The target is the redox-sensing transcriptional repressor Rex from Actinomycetes, and the binder is an 81-residue minibinder.

Target sequence: MGKSPADAGDKGSSGSAGGPQPDIPSAAVARLATYLHVLRSMSETGAMVVSSGQLAAAAGVNSAILRKDLSHVGSGGVRGVGYDVSRLVARIALALGVEHNHNVVLAGAGHLGKALINRVGFDRRGIKIVAMVEADPELVGTSIAAAEGELQVRGLAEIPAICAEHRVEIAVLATSDENAQITCDSFVAAGVQQILNFTCVAPRVPEHVYVRPVDFALELQVMAFNATRRNSAEAQVVQRKSAPVGRTQTKQRSVGV
Starting binder sequence: SEKEKLKKKLRKFLKEFEKEAKKTGNERFKEQAELLKGLIEYIEKNPSAVKSLQGLPENWAALFEFLKKENKKKEKEEKKQ

Computed backbone of the complex, before any changes:
Amino acid sequence: MGKSPADAGDKGSSGSAGGPQPDIPSAAVARLATYLHVLRSMSETGAMVVSSGQLAAAAGVNSAILRKDLSHVGSGGVRGVGYDVSRLVARIALALGVEHNHNVVLAGAGHLGKALINRVGFDRRGIKIVAMVEADPELVGTSIAAAEGELQVRGLAEIPAICAEHRVEIAVLATSDENAQITCDSFVAAGVQQILNFTCVAPRVPEHVYVRPVDFALELQVMAFNATRRNSAEAQVVQRKSAPVGRTQTKQRSVGV
Amino acid sequence: SEKEKLKKKLRKFLKEFEKEAKKTGNERFKEQAELLKGLIEYIEKNPSAVKSLQGLPENWAALFEFLKKENKKKEKEEKKQ
Repeated sequence: MGKSPADAGDKGSSGSAGGPQPDIPSAAVARLATYLHVLRSMSETGAMVVSSGQLAAAAGVNSAILRKDLSHVGSGGVRGVGYDVSRLVARIALALGVEHNHNVVLAGAGHLGKALINRVGFDRRGIKIVAMVEADPELVGTSIAAAEGELQVRGLAEIPAICAEHRVEIAVLATSDENAQITCDSFVAAGVQQILNFTCVAPRVPEHVYVRPVDFALELQVMAFNATRRNSAEAQVVQRKSAPVGRTQTKQRSVGV
Repeated sequence: SEKEKLKKKLRKFLKEFEKEAKKTGNERFKEQAELLKGLIEYIEKNPSAVKSLQGLPENWAALFEFLKKENKKKEKEEKKQ
């Protein structure tokens, strides 16, 4: 009396796990890109779960086409529940080769930090800012709107716990210049080895830590130089104060690892 | 307990950083000592975080050795003048 359906449930899964993965058809690739865009928009409005019917309607396809397309990315979805939006985004992005998420901590809740955390397009490049840290106690505990929800501003002493919890490997320094070295040292102590530096200070770090400087004023100077080579009149005629003044008043140097 | 073991390791580094801060006057040692005090306090308030923080002592040790080497290099270069 042991003959039963349990055997039927096991048949399909073992066969596909061991074989070469088939190519995704070109038409399915295009639809998957559409699904990715729609899912990211749904995530921005707070959706955490989506049914195949909801996604198909939003993407302008029928549910059968959607389910077939998602089978190409190993969708094994949960019947009766639908799809976890975050997980499905990750699966589709991986299949399309457009990146998996890299978790980032952003230091500095001033004007630059707020601009960076709200910049459109990080999620499309596989970047997720998971926390914002700040030395100013008046800002600690406040919430900031971000692309994937809200982030609570946290204190500098929390950096090690944040980095361990989210397995953070990349940090952004958008602090005051005065706080750049101490904040950088805290990320190094937390195991972060990749640091993007928007400050004017060149932090000194161990050899295994890479600090990439971003000099916004220098980038604009390079662009202005290129524009001057094409159309020299603008750079010669205009002697007015121009846009880069506010960012160029703090010195920032390129510092190699 | 695992919490007490982790705190003991971090307190060891706290003492080392404080000693070097007093000996050398180098603010990076002093600043790291203050952050270690904050981390130890955080662990007291958040015992559930202990498991994820077990690797931290190694990172602090590496930072400490880097700072010592860098400080010695600067002192040697200054004395050669």

The structures and binding effects described here all come from computational prediction; none was measured.

The first candidate carried E70G, in the binder's third helix. The starting design had no reliable modelled placement on Rex, so what Glu70 touched could not be said. Binding call: weakened relative to the parent, which stayed the starting design. The candidate had no dependable pose either, so the contacts don't explain the result. One plausible factor is that glycine loosens a helix and removes a charged side chain.

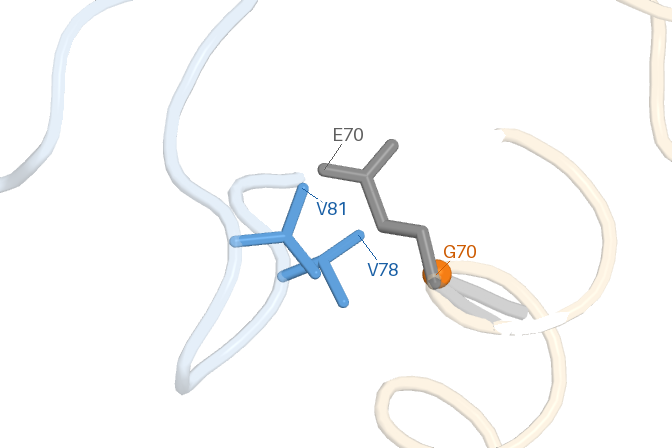
Close-up of E70G, with the old side chain in gray, the new one in orange and target residues Val78 and Val81 in blue, the old binder being laid onto the new pose. In every panel, a dashed line is a polar contact in that particular model; a bond that most other predictions lack is treated as absent in the text.

Next came A49S, near the start of helix 3, again from a parent whose contacts could not be read. This change was predicted to enhance affinity for Rex, and the Ser49 design became the parent. In its model, Ser49 made no steady contact with the target, so the gain has no visible explanation at the interface.

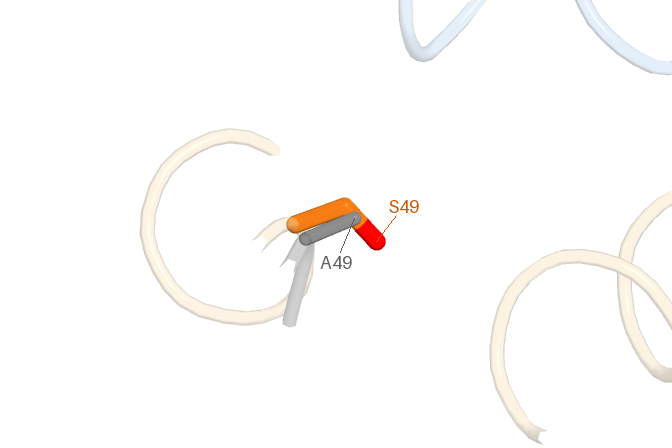
Close-up of A49S, with no target residue close enough to be drawn.

R28N followed, in helix 2. In the parent, the binder's Arg28 lay against the target's Gln181, formed a salt bridge with Asp185, and used its side chain to hydrogen-bond to the backbone of Arg204. The change left the binder a much weaker one by prediction, and the parent was kept. Asn28 had no reliable placement. The likely reason is that asparagine is shorter and uncharged, so it cannot replace the salt bridge to Asp185.

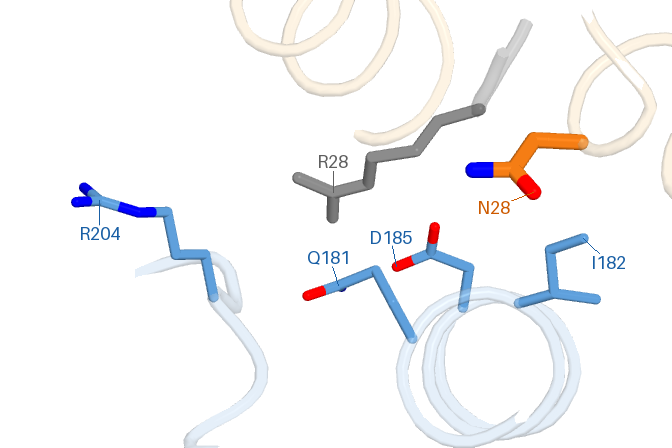
Close-up of R28N, with target residues Gln181, Ile182, Asp185 and Arg204.

The next candidate combined L35I in helix 2 with S52A and W60F in helix 3. In the parent, Leu35 packed against the target's Leu156 and Ile182, Ser52 against Ala164, and Trp60 against Pro160 and Ala189. Binding call: improved relative to the parent, so all three changes were carried forward. Ile35 kept both of its neighbors, Ala52 only grazed Ala164, and Phe60 kept Ala189 but not Pro160. Elsewhere, the binder's Leu53 lost its contact with Ala161. Since contacts were mostly kept or lost, they don't account for the gain, and it can't be assigned to any one of the three.

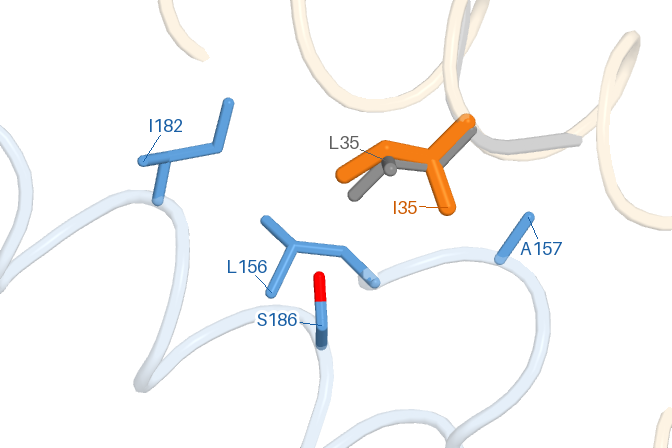
Close-up of L35I, with target residues Leu156, Ala157, Ile182 and Ser186.

Arg28 was changed again in a candidate with R28K, A62G and E77K, the last two in helix 3. Arg28 still held Gln181, Asp185 and the backbone of Arg204, while Ala62 and Glu77 had no steady contact with Rex. Together the changes were predicted to reduce affinity sharply, and the parent stood. None of the three new residues could be placed reliably. Lysine keeps the positive charge, so if R28K contributed, charge alone was probably not enough at this position; the other two changes leave that open.

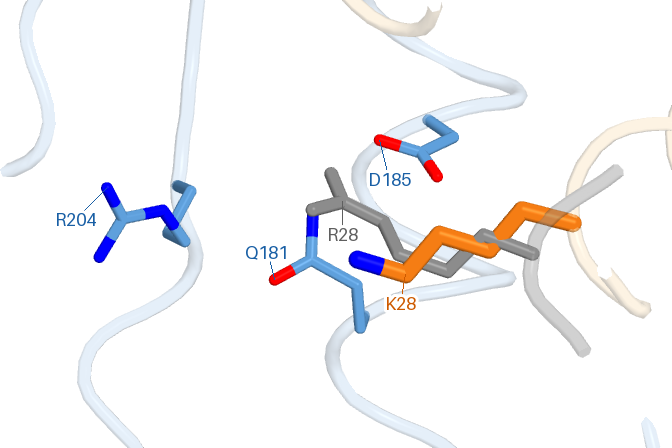
Close-up of R28K, with target residues Gln181, Asp185 and Arg204.

E31Q in helix 2 was then paired with F66E in helix 3. Glu31 packed against Ile182, and Phe66 covered the target's Arg204, Val205 and Pro206. The pair left the binder a far weaker one in the predictions, and it was not adopted. Gln31 still met Ile182, but Glu66 kept only Pro206. New contacts from Leu39 to Ala157 and from Leu53 to Ala161 did not make up for it. The probable cause is the loss of a broad aromatic surface at position 66, though the pairing prevents a firm assignment.

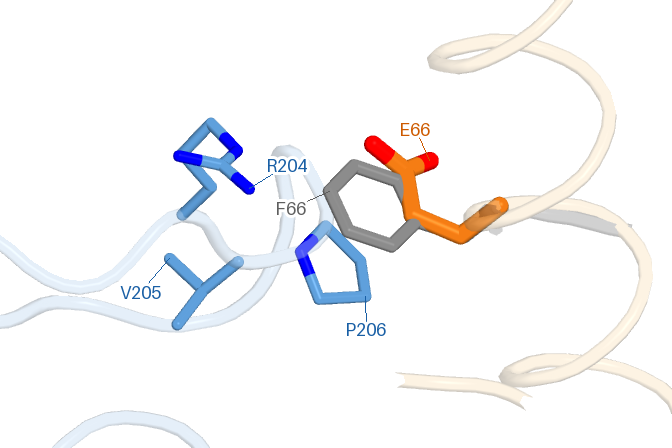
Close-up of F66E, with target residues Arg204, Val205 and Pro206.

F66K tested that position alone, with Phe66 still covering Arg204, Val205 and Pro206 in the parent. Binding call: greatly weakened relative to the parent, which was retained. Lys66 had no dependable placement. Lysine gives up the aromatic ring and brings a positive charge toward Arg204, which is also positive, so repulsion may have added to the loss.

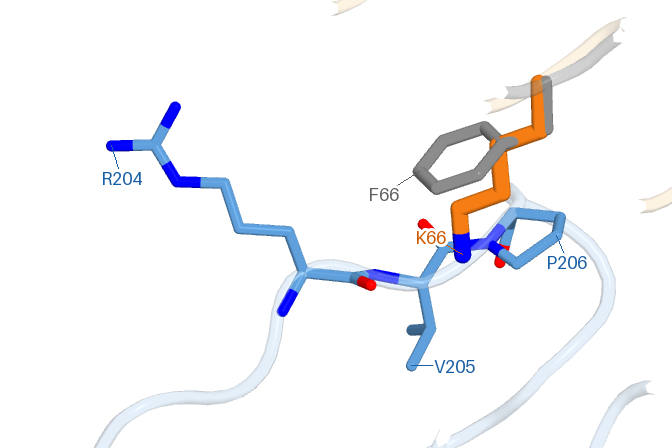
Close-up of F66K, the variant laid onto the earlier design's pose, with target residues Arg204, Val205 and Pro206.

N59P came next, in helix 3. The side chain of Asn59 hydrogen-bonded to the backbone of the target's Ala189, and the residue also packed against Ala189. The change was predicted to reduce affinity for Rex by a large margin, so Asn59 stayed. Pro59 could not be placed with any certainty. Proline cannot make that side-chain hydrogen bond, and it tends to disrupt helices; either could underlie the loss.

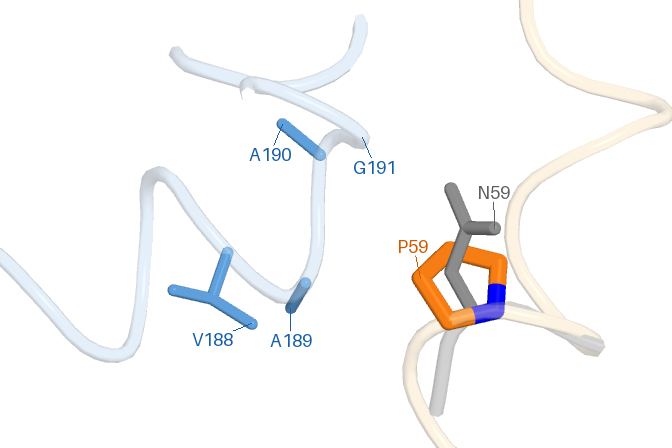
Close-up of N59P, the variant laid onto the earlier design's pose, with target residues Val188, Ala189, Ala190 and Gly191.

Another candidate joined L53W and F60M, both in helix 3. Leu53 packed against Pro160 and Phe60 against Ala189. The two changes left the binder a much weaker one by prediction, and the parent was unchanged. Trp53 gained Ala161 while keeping Pro160, but Met60 scarcely met Ala189. Gln32 gained a hydrogen bond to Ser186, Ile35 reached Ala157 and Asn59 met Gly191, yet Asn59 lost its hydrogen bond to the backbone of Ala189. That lost bond may be part of the reason, but the two changes can't be separated.

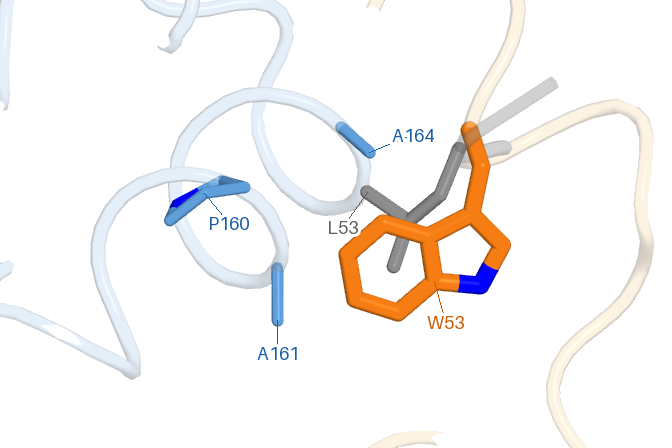
Close-up of L53W, with target residues Pro160, Ala161 and Ala164.

R28Q and F66L were then tried together. Arg28 had its salt bridge to Asp185 and its contacts with Gln181 and Arg204; Phe66 had its packing on Arg204, Val205 and Pro206. Binding call: far weaker than the parent, which was kept. Neither new residue had a reliable placement. Glutamine lacks arginine's charge and leucine lacks an aromatic ring, so either could have contributed, and the pair doesn't show which mattered more.

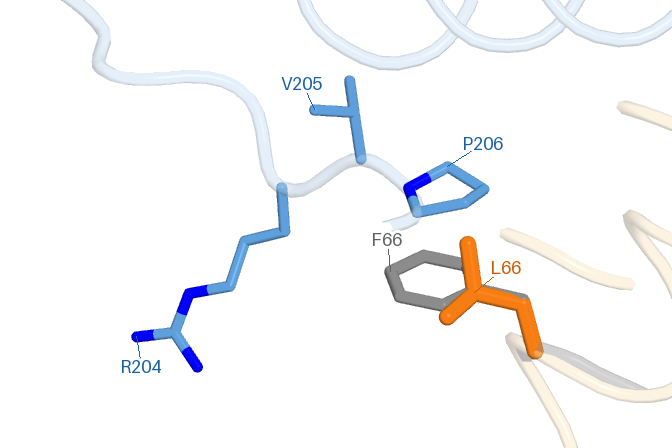
Close-up of F66L, the variant laid onto the earlier design's pose, with target residues Arg204, Val205 and Pro206.

The following candidate had E31T in helix 2 and N71Q in helix 3. Glu31 packed against Ile182, while Asn71 had no steady contact with the target. Together they were predicted to enhance affinity, and both entered the parent. Thr31 kept Ile182, and Gln71 remained without a steady contact. Around them, Gln32 gained a hydrogen bond to Ser186, Ile35 reached Ala157 and Leu63 met Asp185, while Tyr42 lost Glu158 and Leu53 lost Pro160. Removing a negative charge beside oily Ile182 may have helped, but the gain belongs to the pair.

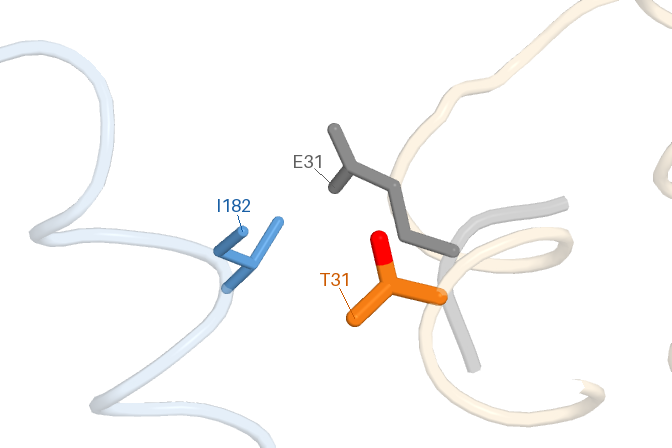
Close-up of E31T, with target residue Ile182.

Q32A in helix 2 was next combined with F66V. Gln32 packed against Asp185 and hydrogen-bonded to Ser186; Phe66 again covered Arg204, Val205 and Pro206. The pair left the binder a far weaker one in the predictions, so neither was adopted. Both new residues lacked a dependable placement. Alanine cannot make glutamine's side-chain hydrogen bond, and valine is smaller than phenylalanine and not aromatic; how the loss divides between them is unknown.

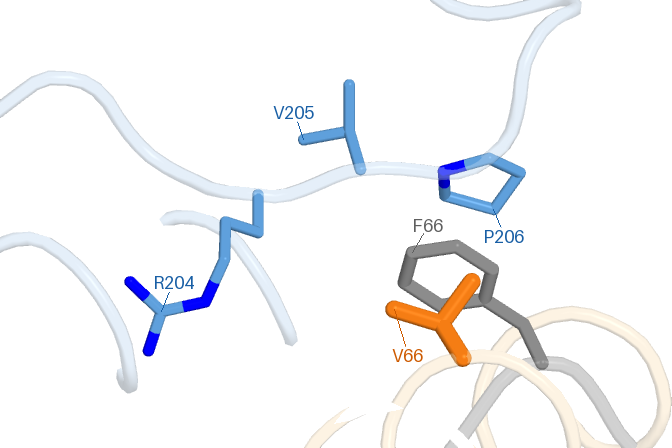
Close-up of F66V, with target residues Arg204, Val205 and Pro206.

L63I, in helix 3, was a change of shape only. Leu63 packed against the target's Asp185 and Ala189. Binding call: strongly weakened relative to the parent, which stayed in place. Ile63 met Val188 instead, and Gln32 lost its hydrogen bond to Ser186. The two side chains are equally oily, so the likely issue is isoleucine's different branching, which seems to fit this spot poorly.

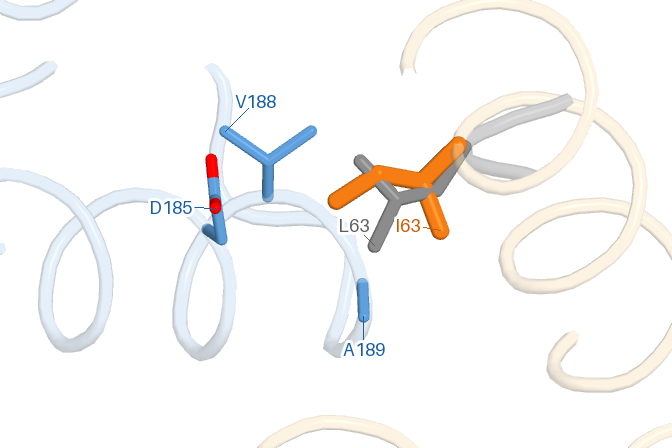
Close-up of L63I, the old binder laid onto the new pose, with target residues Asp185, Val188 and Ala189.

E58K, also in helix 3, changed a residue that had no steady contact with Rex. It was predicted to enhance affinity, and Lys58 joined the parent. The new lysine had no steady contact either, so the reversal of charge brought a gain that the interface doesn't explain.

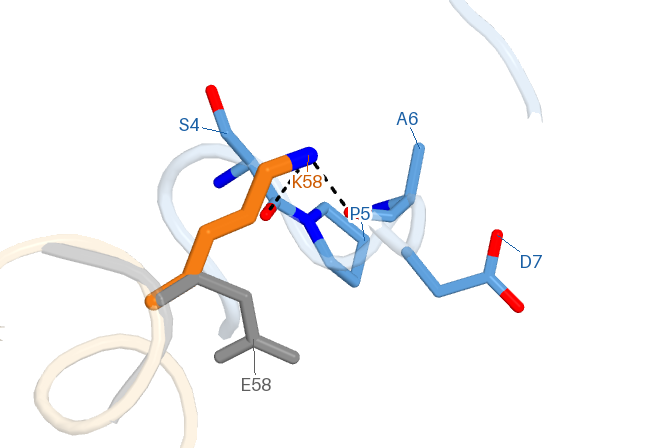
Close-up of E58K, the old binder laid onto the new pose, with target residues Ser4, Pro5, Ala6 and Asp7.

Y42G, in helix 2, removed a large side chain. Tyr42 packed against Ala161 and hydrogen-bonded to Glu165. The change left the binder about equally good by prediction, and the parent kept Tyr42. Gly42 had no steady contact with the target, so the tyrosine's contacts seem to add little to predicted binding.

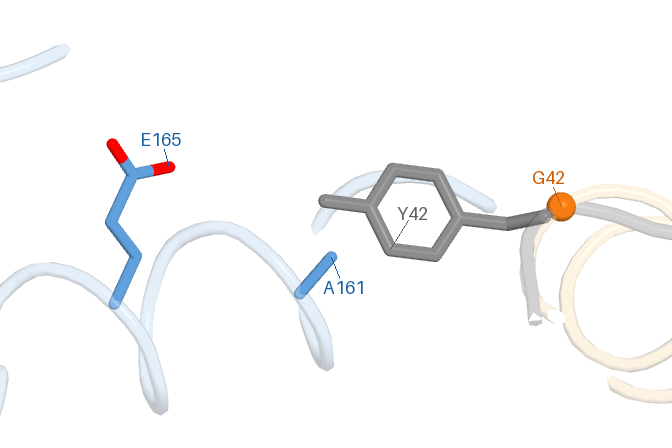
Close-up of Y42G, with target residues Ala161 and Glu165.

The best design overall was therefore the E58K candidate, which also carries E31T, L35I, A49S, S52A, W60F and N71Q. It was predicted to bind far better than the starting design.

Final binder sequence: SEKEKLKKKLRKFLKEFEKEAKKTGNERFKTQAEILKGLIEYIEKNPSSVKALQGLPKNFAALFEFLKKEQKKKEKEEKKQ

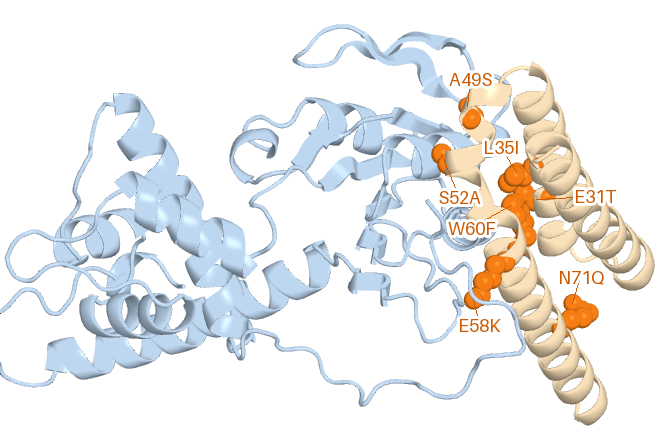
The whole final complex, with the target in pale blue, the binder in pale orange, and the side chains that differ from the start as orange spheres.

What the predictions favor on this face of Rex is two binder helices with an oily center and polar anchors. Position 28 wants arginine, for Asp185, Gln181 and the backbone of Arg204: asparagine alone failed, and lysine and glutamine failed in company. Position 66 wants phenylalanine over Arg204, Val205 and Pro206: lysine alone failed, as did glutamate, leucine and valine in combinations. Position 63 favors leucine over isoleucine. Position 59 should avoid proline, and its asparagine anchors to the backbone of Ala189.

Other lessons are softer. Isoleucine at 35 and phenylalanine at 60 suit the oily patch around Leu156, Ala157, Pro160 and Ala189, but they arrived together with S52A. Threonine is tolerated beside Ile182 at position 31, and Gln32 appears useful for Ser186, though alanine there was tried only alongside F66V. Glu70 is best kept: glycine was predicted to be worse, and in the final model Glu70 forms a salt bridge with Arg204. Lys73 sits near that same arginine, so more positive charge there is best avoided. Tyr42 looks dispensable. Ser49 and Lys58 were each predicted to help without a steady contact when introduced, a reminder that the visible interface doesn't explain every gain.